An antibody Fv against a Thermodesulfobium heavy metal transport protein

The target, a heavy metal transport/detoxification protein or one domain of it, had the sequence: MKVYVSGMTCMHCKMTVERLFSQIDGVEKVEVDLTTGIVNVKSSKNISKEVLEKSLEDTAYKVEKVEY

The starting heavy-chain and light-chain variable domains, each numbered sequentially, were: VH: QVQLVQSGAEVKKPGASVKVSCKASGYNFTTYFINWVRQAPGQGLEWMGLIDPLNGKPNYAQKLQGRVTMTTDTSTSTAYMELRSLRSDDTAVYYCARGLLFEPLSYWGQGTLVTVSS VL: DIQMTQSPSSLSASVGDRVTITCKASQNVDSFLGWYQQKPGKAPKRLIYSASILASGVPSRFSGSGSGTEFTLTISNLQPEDFATYYCQQTDSLPTTFGQGTKLEIK

The site on the target combined a helical stretch, bearing H12, M15, T16, R19, L20 and Q23, with loop residues including G7, C10 and E57 to Y61. All structures, gains, losses and neutral effects described here were computed rather than measured. Each mutant was compared with the parent sequence, the best design up to that point.

The heavy-chain N28R and light-chain S31R mutant was predicted to engage the target more strongly than the starting sequence. In CDR-H1, asparagine had only grazed target Q23, whereas arginine packed against it and hydrogen-bonded to its backbone. In CDR-L1, arginine replaced a serine with no steady contact and bonded to the backbone of target G7. Long hydrogen-bond donors apparently reached what shorter ones could not. Both substitutions entered the parent sequence.

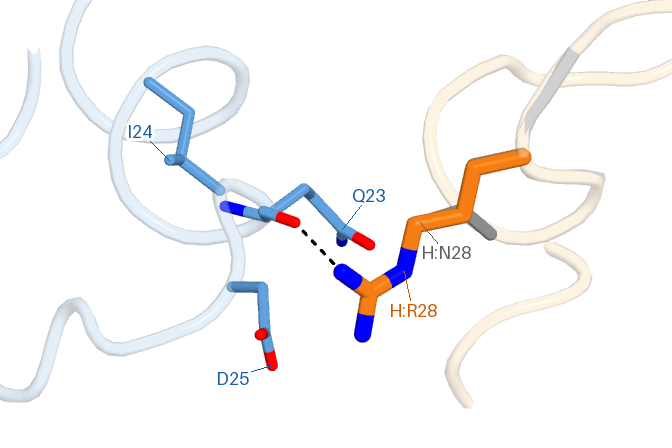
Heavy-chain N28R near target Q23, I24 and D25, with the old side chain gray, the new one orange and target residues blue. In every panel, a dashed line is a polar contact in that particular model; a bond that most other predictions lack is treated as absent in the text.

For heavy-chain F33Y/L54T, predicted affinity was similar to that of the parent sequence. Tyrosine in CDR-H1 preserved the packing on target R19 and added a hydrogen bond, while the shorter threonine in CDR-H2 gave up leucine's packing on target Q23. The effects may have cancelled, and neither substitution was kept.

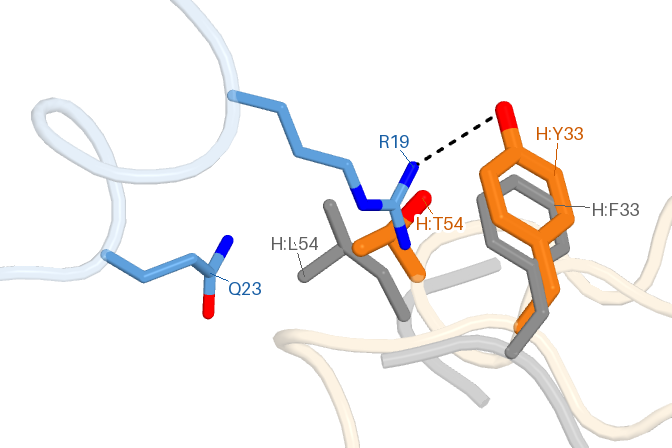
Heavy-chain F33Y/L54T with target R19 and Q23.

The binder bearing heavy-chain R28N/T31Y was expected to hold the target less well than the parent sequence. Tyrosine retained the backbone hydrogen bond to target R19 and the packing on Q23, and also reached L20, which heavy-chain Y32 left for target D58. The restored asparagine lost both of arginine's interactions with target Q23, a plausible cost. The pair was discarded.

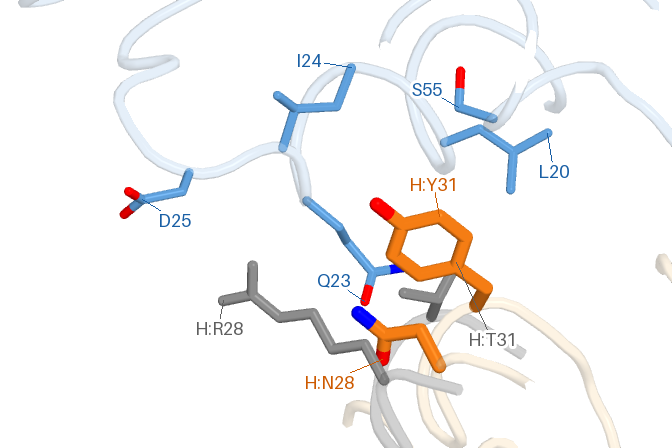
Heavy-chain R28N/T31Y with target L20, Q23, I24, D25 and S55.

The heavy-chain T30Y and light-chain Y49S mutant engaged the target far more weakly in the prediction and was dropped. In CDR-H1, tyrosine packed on target Q23 but forfeited threonine's hydrogen bonds to it. In the light-chain framework, serine lacked the ring that had covered target D58 and T59, and the salt bridge from light-chain R46 to target D58 disappeared. New heavy-chain contacts with that loop evidently did not compensate.

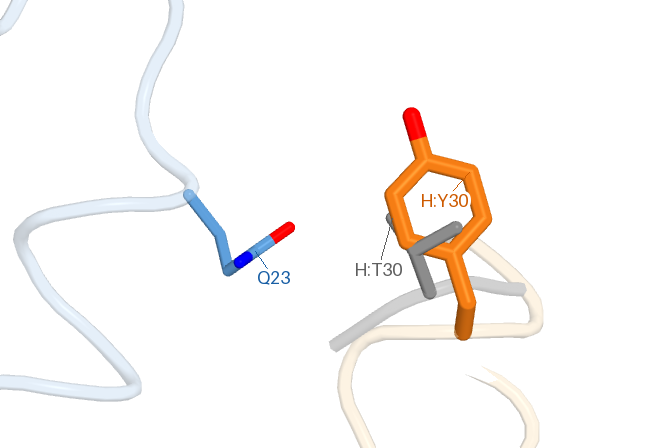
Heavy-chain T30Y beside target Q23.

Computed affinity was lower for heavy-chain Y32P/F102W, and the parent sequence stood. Proline in CDR-H1 lost tyrosine's packing on target L20. In CDR-H3, phenylalanine had lain against both target H12 and M15, but tryptophan met only H12, suggesting that the larger ring fitted less well.

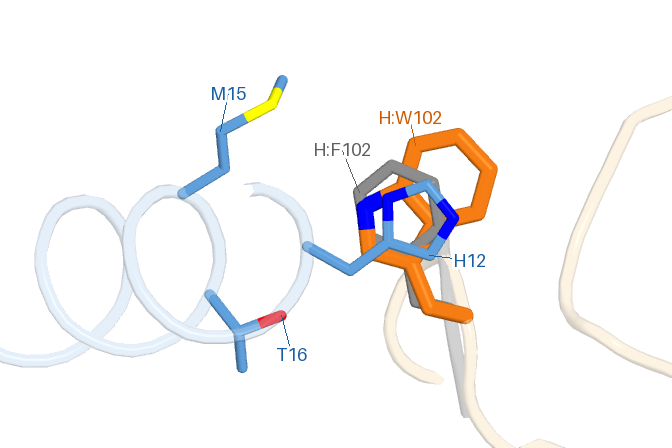
Heavy-chain F102W with target H12, M15 and T16.

With heavy-chain G99A/E103G, the binder was predicted to adhere far worse and was set aside. These CDR-H3 residues had made little contact: the glycine had no steady partner, and the glutamate only brushed target D58, T59 and Y61. The mutant could not be placed reliably on the target, so contacts offered no explanation. Removing one glycine and introducing another may have altered the loop's shape.

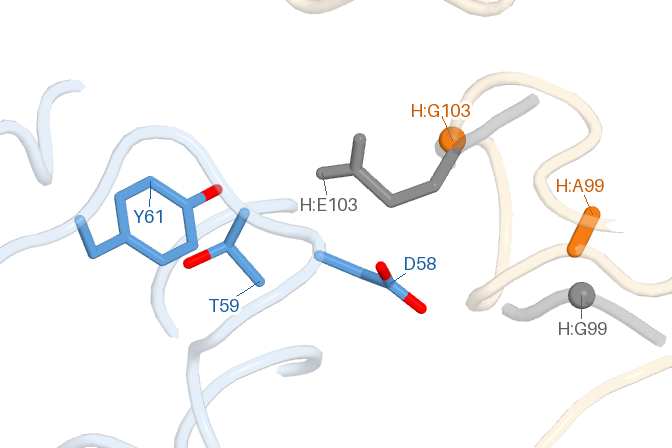
Heavy-chain G99A/E103G with target D58, T59 and Y61.

The heavy-chain T31N/R98M mutant was modelled as engaging far less strongly than the parent sequence. Asparagine kept threonine's contacts and added a hydrogen bond to target Q23. Uncharged methionine, however, could not replace the CDR-H3 arginine's salt bridge to target D58, and heavy-chain Y32 slipped off target L20. The lost charge pair seemed the likeliest cause, and neither substitution was retained.

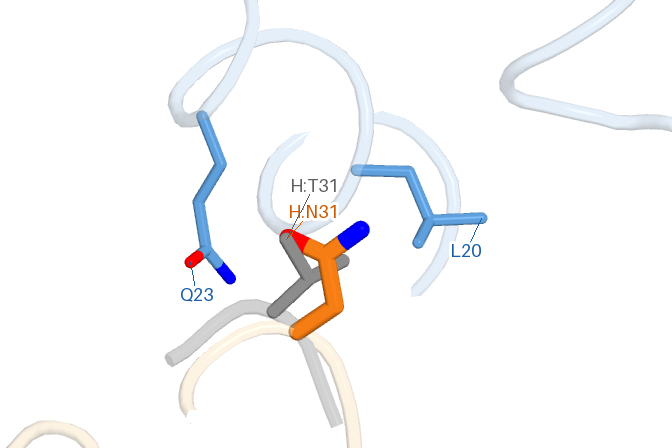
Heavy-chain T31N with target L20 and Q23.

Heavy-chain R28N with light-chain R31I had lower predicted affinity and was not adopted. The backbone of target Q23 and of G7 each lost a hydrogen bond, and heavy-chain Y32 again left target L20. The result supported the value of the two arginines without separating their contributions.

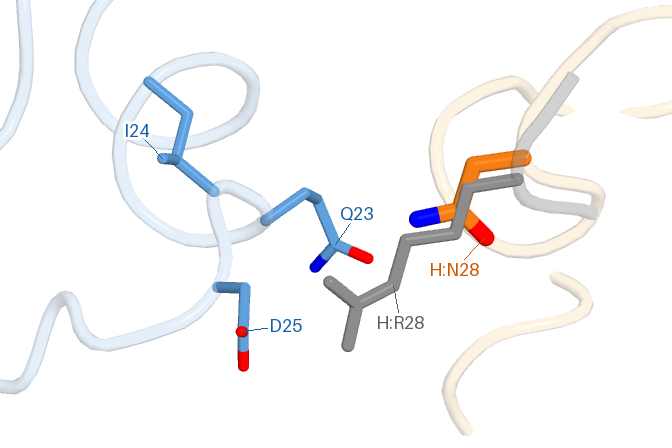
Heavy-chain R28N with target Q23, I24 and D25.

The binder carrying heavy-chain F33L/E103S was expected to hold far less well, leaving the parent sequence unchanged. Leucine scarcely reached target R19, against which phenylalanine had packed, and serine lost glutamate's faint contact with the target loop. A flat aromatic face suits an arginine side chain, which may explain why tyrosine had preserved this packing and leucine did not.

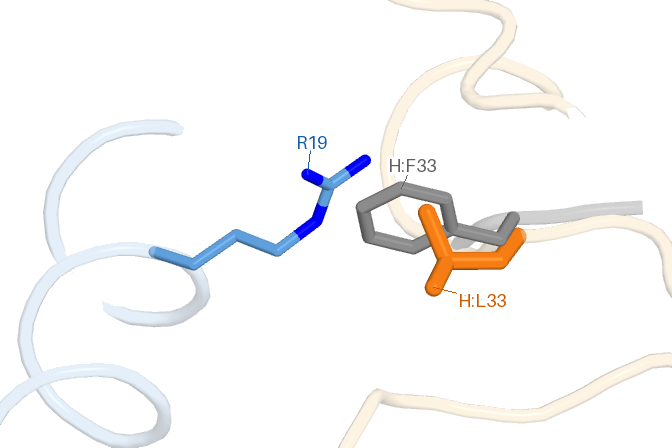
Heavy-chain F33L beside target R19.

The heavy-chain L100A and light-chain D30G mutant was predicted to engage more strongly than the parent sequence. Shortening the CDR-H3 leucine removed its packing on target L20, and heavy-chain Y32 lost that contact too. Neighboring heavy-chain L101, however, now packed on target M15 and R19 and made a backbone hydrogen bond to T16, as though reduced bulk had let the loop settle against the helix. The CDR-L1 position had no steady contact before or after. Both substitutions were carried forward.

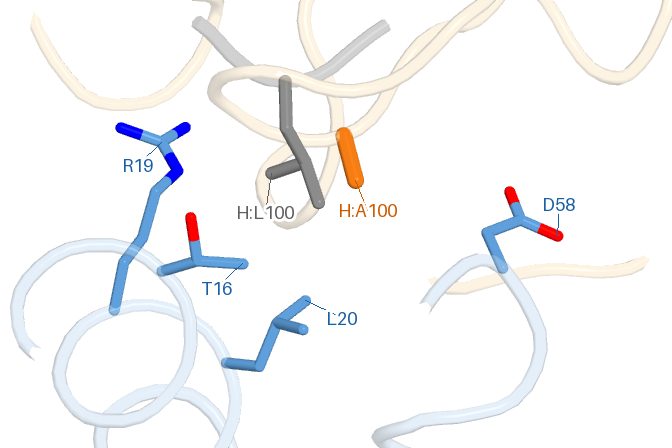
Heavy-chain L100A with target T16, R19, L20 and D58.

For heavy-chain D52L/L101M, computed affinity was far lower, and the pair was discarded. The CDR-H2 aspartate had formed a salt bridge with target R19, which leucine could not do, while methionine replaced the leucine resting on target M15 and R19. No dependable arrangement of the complex emerged, so the lost charge pair was only a suspected cause.

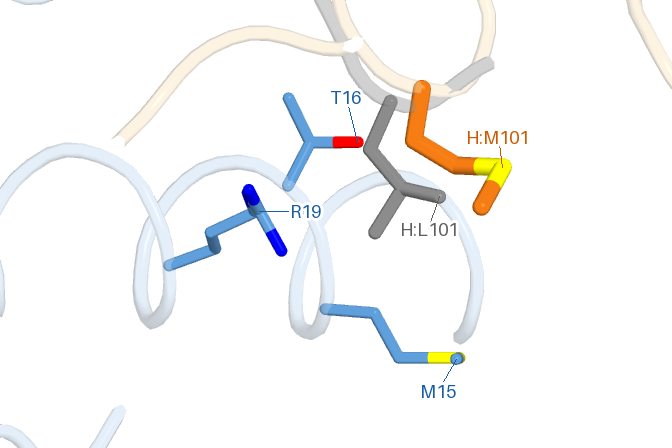
Heavy-chain L101M, laid onto the parent's pose, with target M15, T16 and R19.

The binder with heavy-chain I34M and light-chain L94Y was expected to adhere better and became the parent sequence. Neither position, in CDR-H1 and CDR-L3 respectively, touched the target steadily before or after. Heavy-chain Y32 regained target L20, while heavy-chain L101 lost its packing on target R19. These shifts did not clearly explain the gain, which may have come through support of the loops.

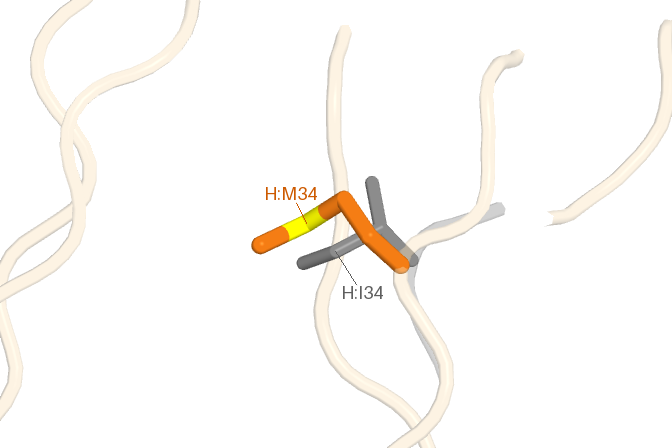
Heavy-chain I34M, with no target residue close enough to be drawn.

The heavy-chain E103A and light-chain F32Y mutant engaged far more weakly in the prediction and was not kept. The CDR-L1 tyrosine packed on target C10 and H12 as phenylalanine had. Alanine lost glutamate's packing on target T59, and heavy-chain R98 lost a salt bridge to target E57. Three different replacements of heavy-chain E103 had now accompanied large predicted losses, suggesting a role in organizing CDR-H3, although none was tested alone.

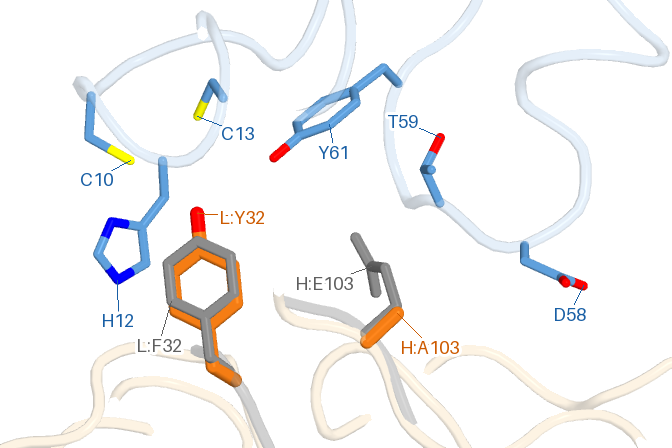
Heavy-chain E103A and light-chain F32Y with target C10, H12, C13, D58, T59 and Y61.

Predicted affinity was far lower for heavy-chain L101S with light-chain I53E, and the parent sequence remained. Serine added a hydrogen bond to target T16 but gave up leucine's nonpolar contact with M15. The CDR-L2 glutamate still packed on target A60, yet brought negative charge toward an acidic loop, and light-chain R46 lost its salt bridge to target D58. Either substitution could have been responsible.

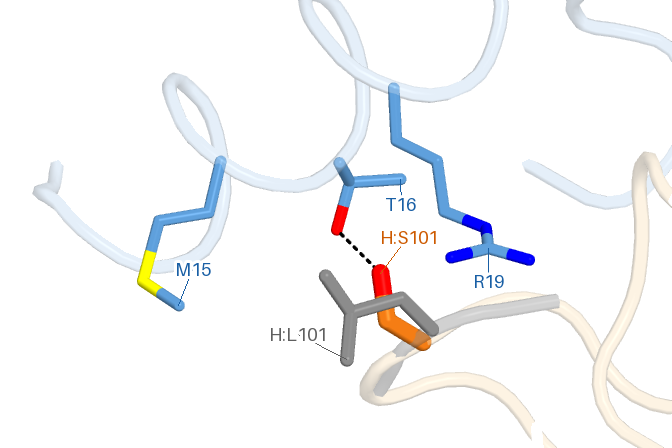
Heavy-chain L101S with target M15, T16 and R19.

The binder bearing heavy-chain T31D/Y32K was expected to hold far less well and was dropped. Two charged side chains replaced CDR-H1 residues that had packed on target Q23 and L20. The complex could not be modelled with confidence, although a lysine would plausibly be a poor partner for nonpolar L20.

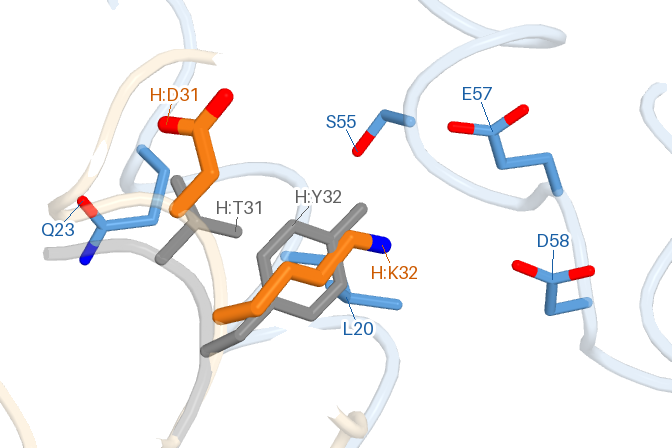
Heavy-chain T31D/Y32K with target L20, Q23, S55, E57 and D58.

The best design combined heavy-chain N28R/I34M/L100A with light-chain D30G/S31R/L94Y. It had a confidently modelled interface and was predicted to bind far better than the starting Fv. Its sequence was: VH: QVQLVQSGAEVKKPGASVKVSCKASGYRFTTYFMNWVRQAPGQGLEWMGLIDPLNGKPNYAQKLQGRVTMTTDTSTSTAYMELRSLRSDDTAVYYCARGALFEPLSYWGQGTLVTVSS VL: DIQMTQSPSSLSASVGDRVTITCKASQNVGRFLGWYQQKPGKAPKRLIYSASILASGVPSRFSGSGSGTEFTLTISNLQPEDFATYYCQQTDSYPTTFGQGTKLEIK

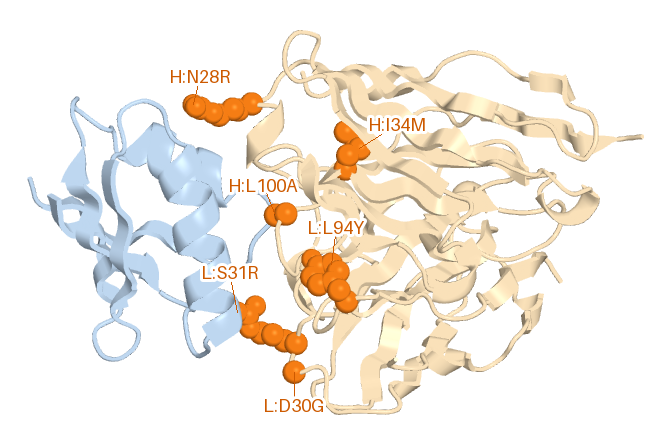
The final complex, with the target pale blue, the binder pale orange and side chains that differ from the start as orange spheres.

Overall, the predictions favored complementary charges: heavy-chain D52 opposite target R19, and heavy-chain R98 and light-chain R46 opposite the acidic loop containing target D58. Aromatic rings suited heavy-chain positions 32, 33 and 102 and light-chain positions 32 and 49, covering target L20, R19, H12, M15, C10 and T59. Arginines at heavy-chain 28 and light-chain 31 reached the target backbone, and heavy-chain T30 and T31 held target R19 and Q23. CDR-H3 fared best with a small residue at 100, leucine at 101 and glutamate at 103. Because substitutions came in pairs, these preferences remained inferences, but the predictions argued against removing salt bridges, shrinking the aromatic rings, placing charge against target L20, or trading nonpolar packing for an extra hydrogen bond.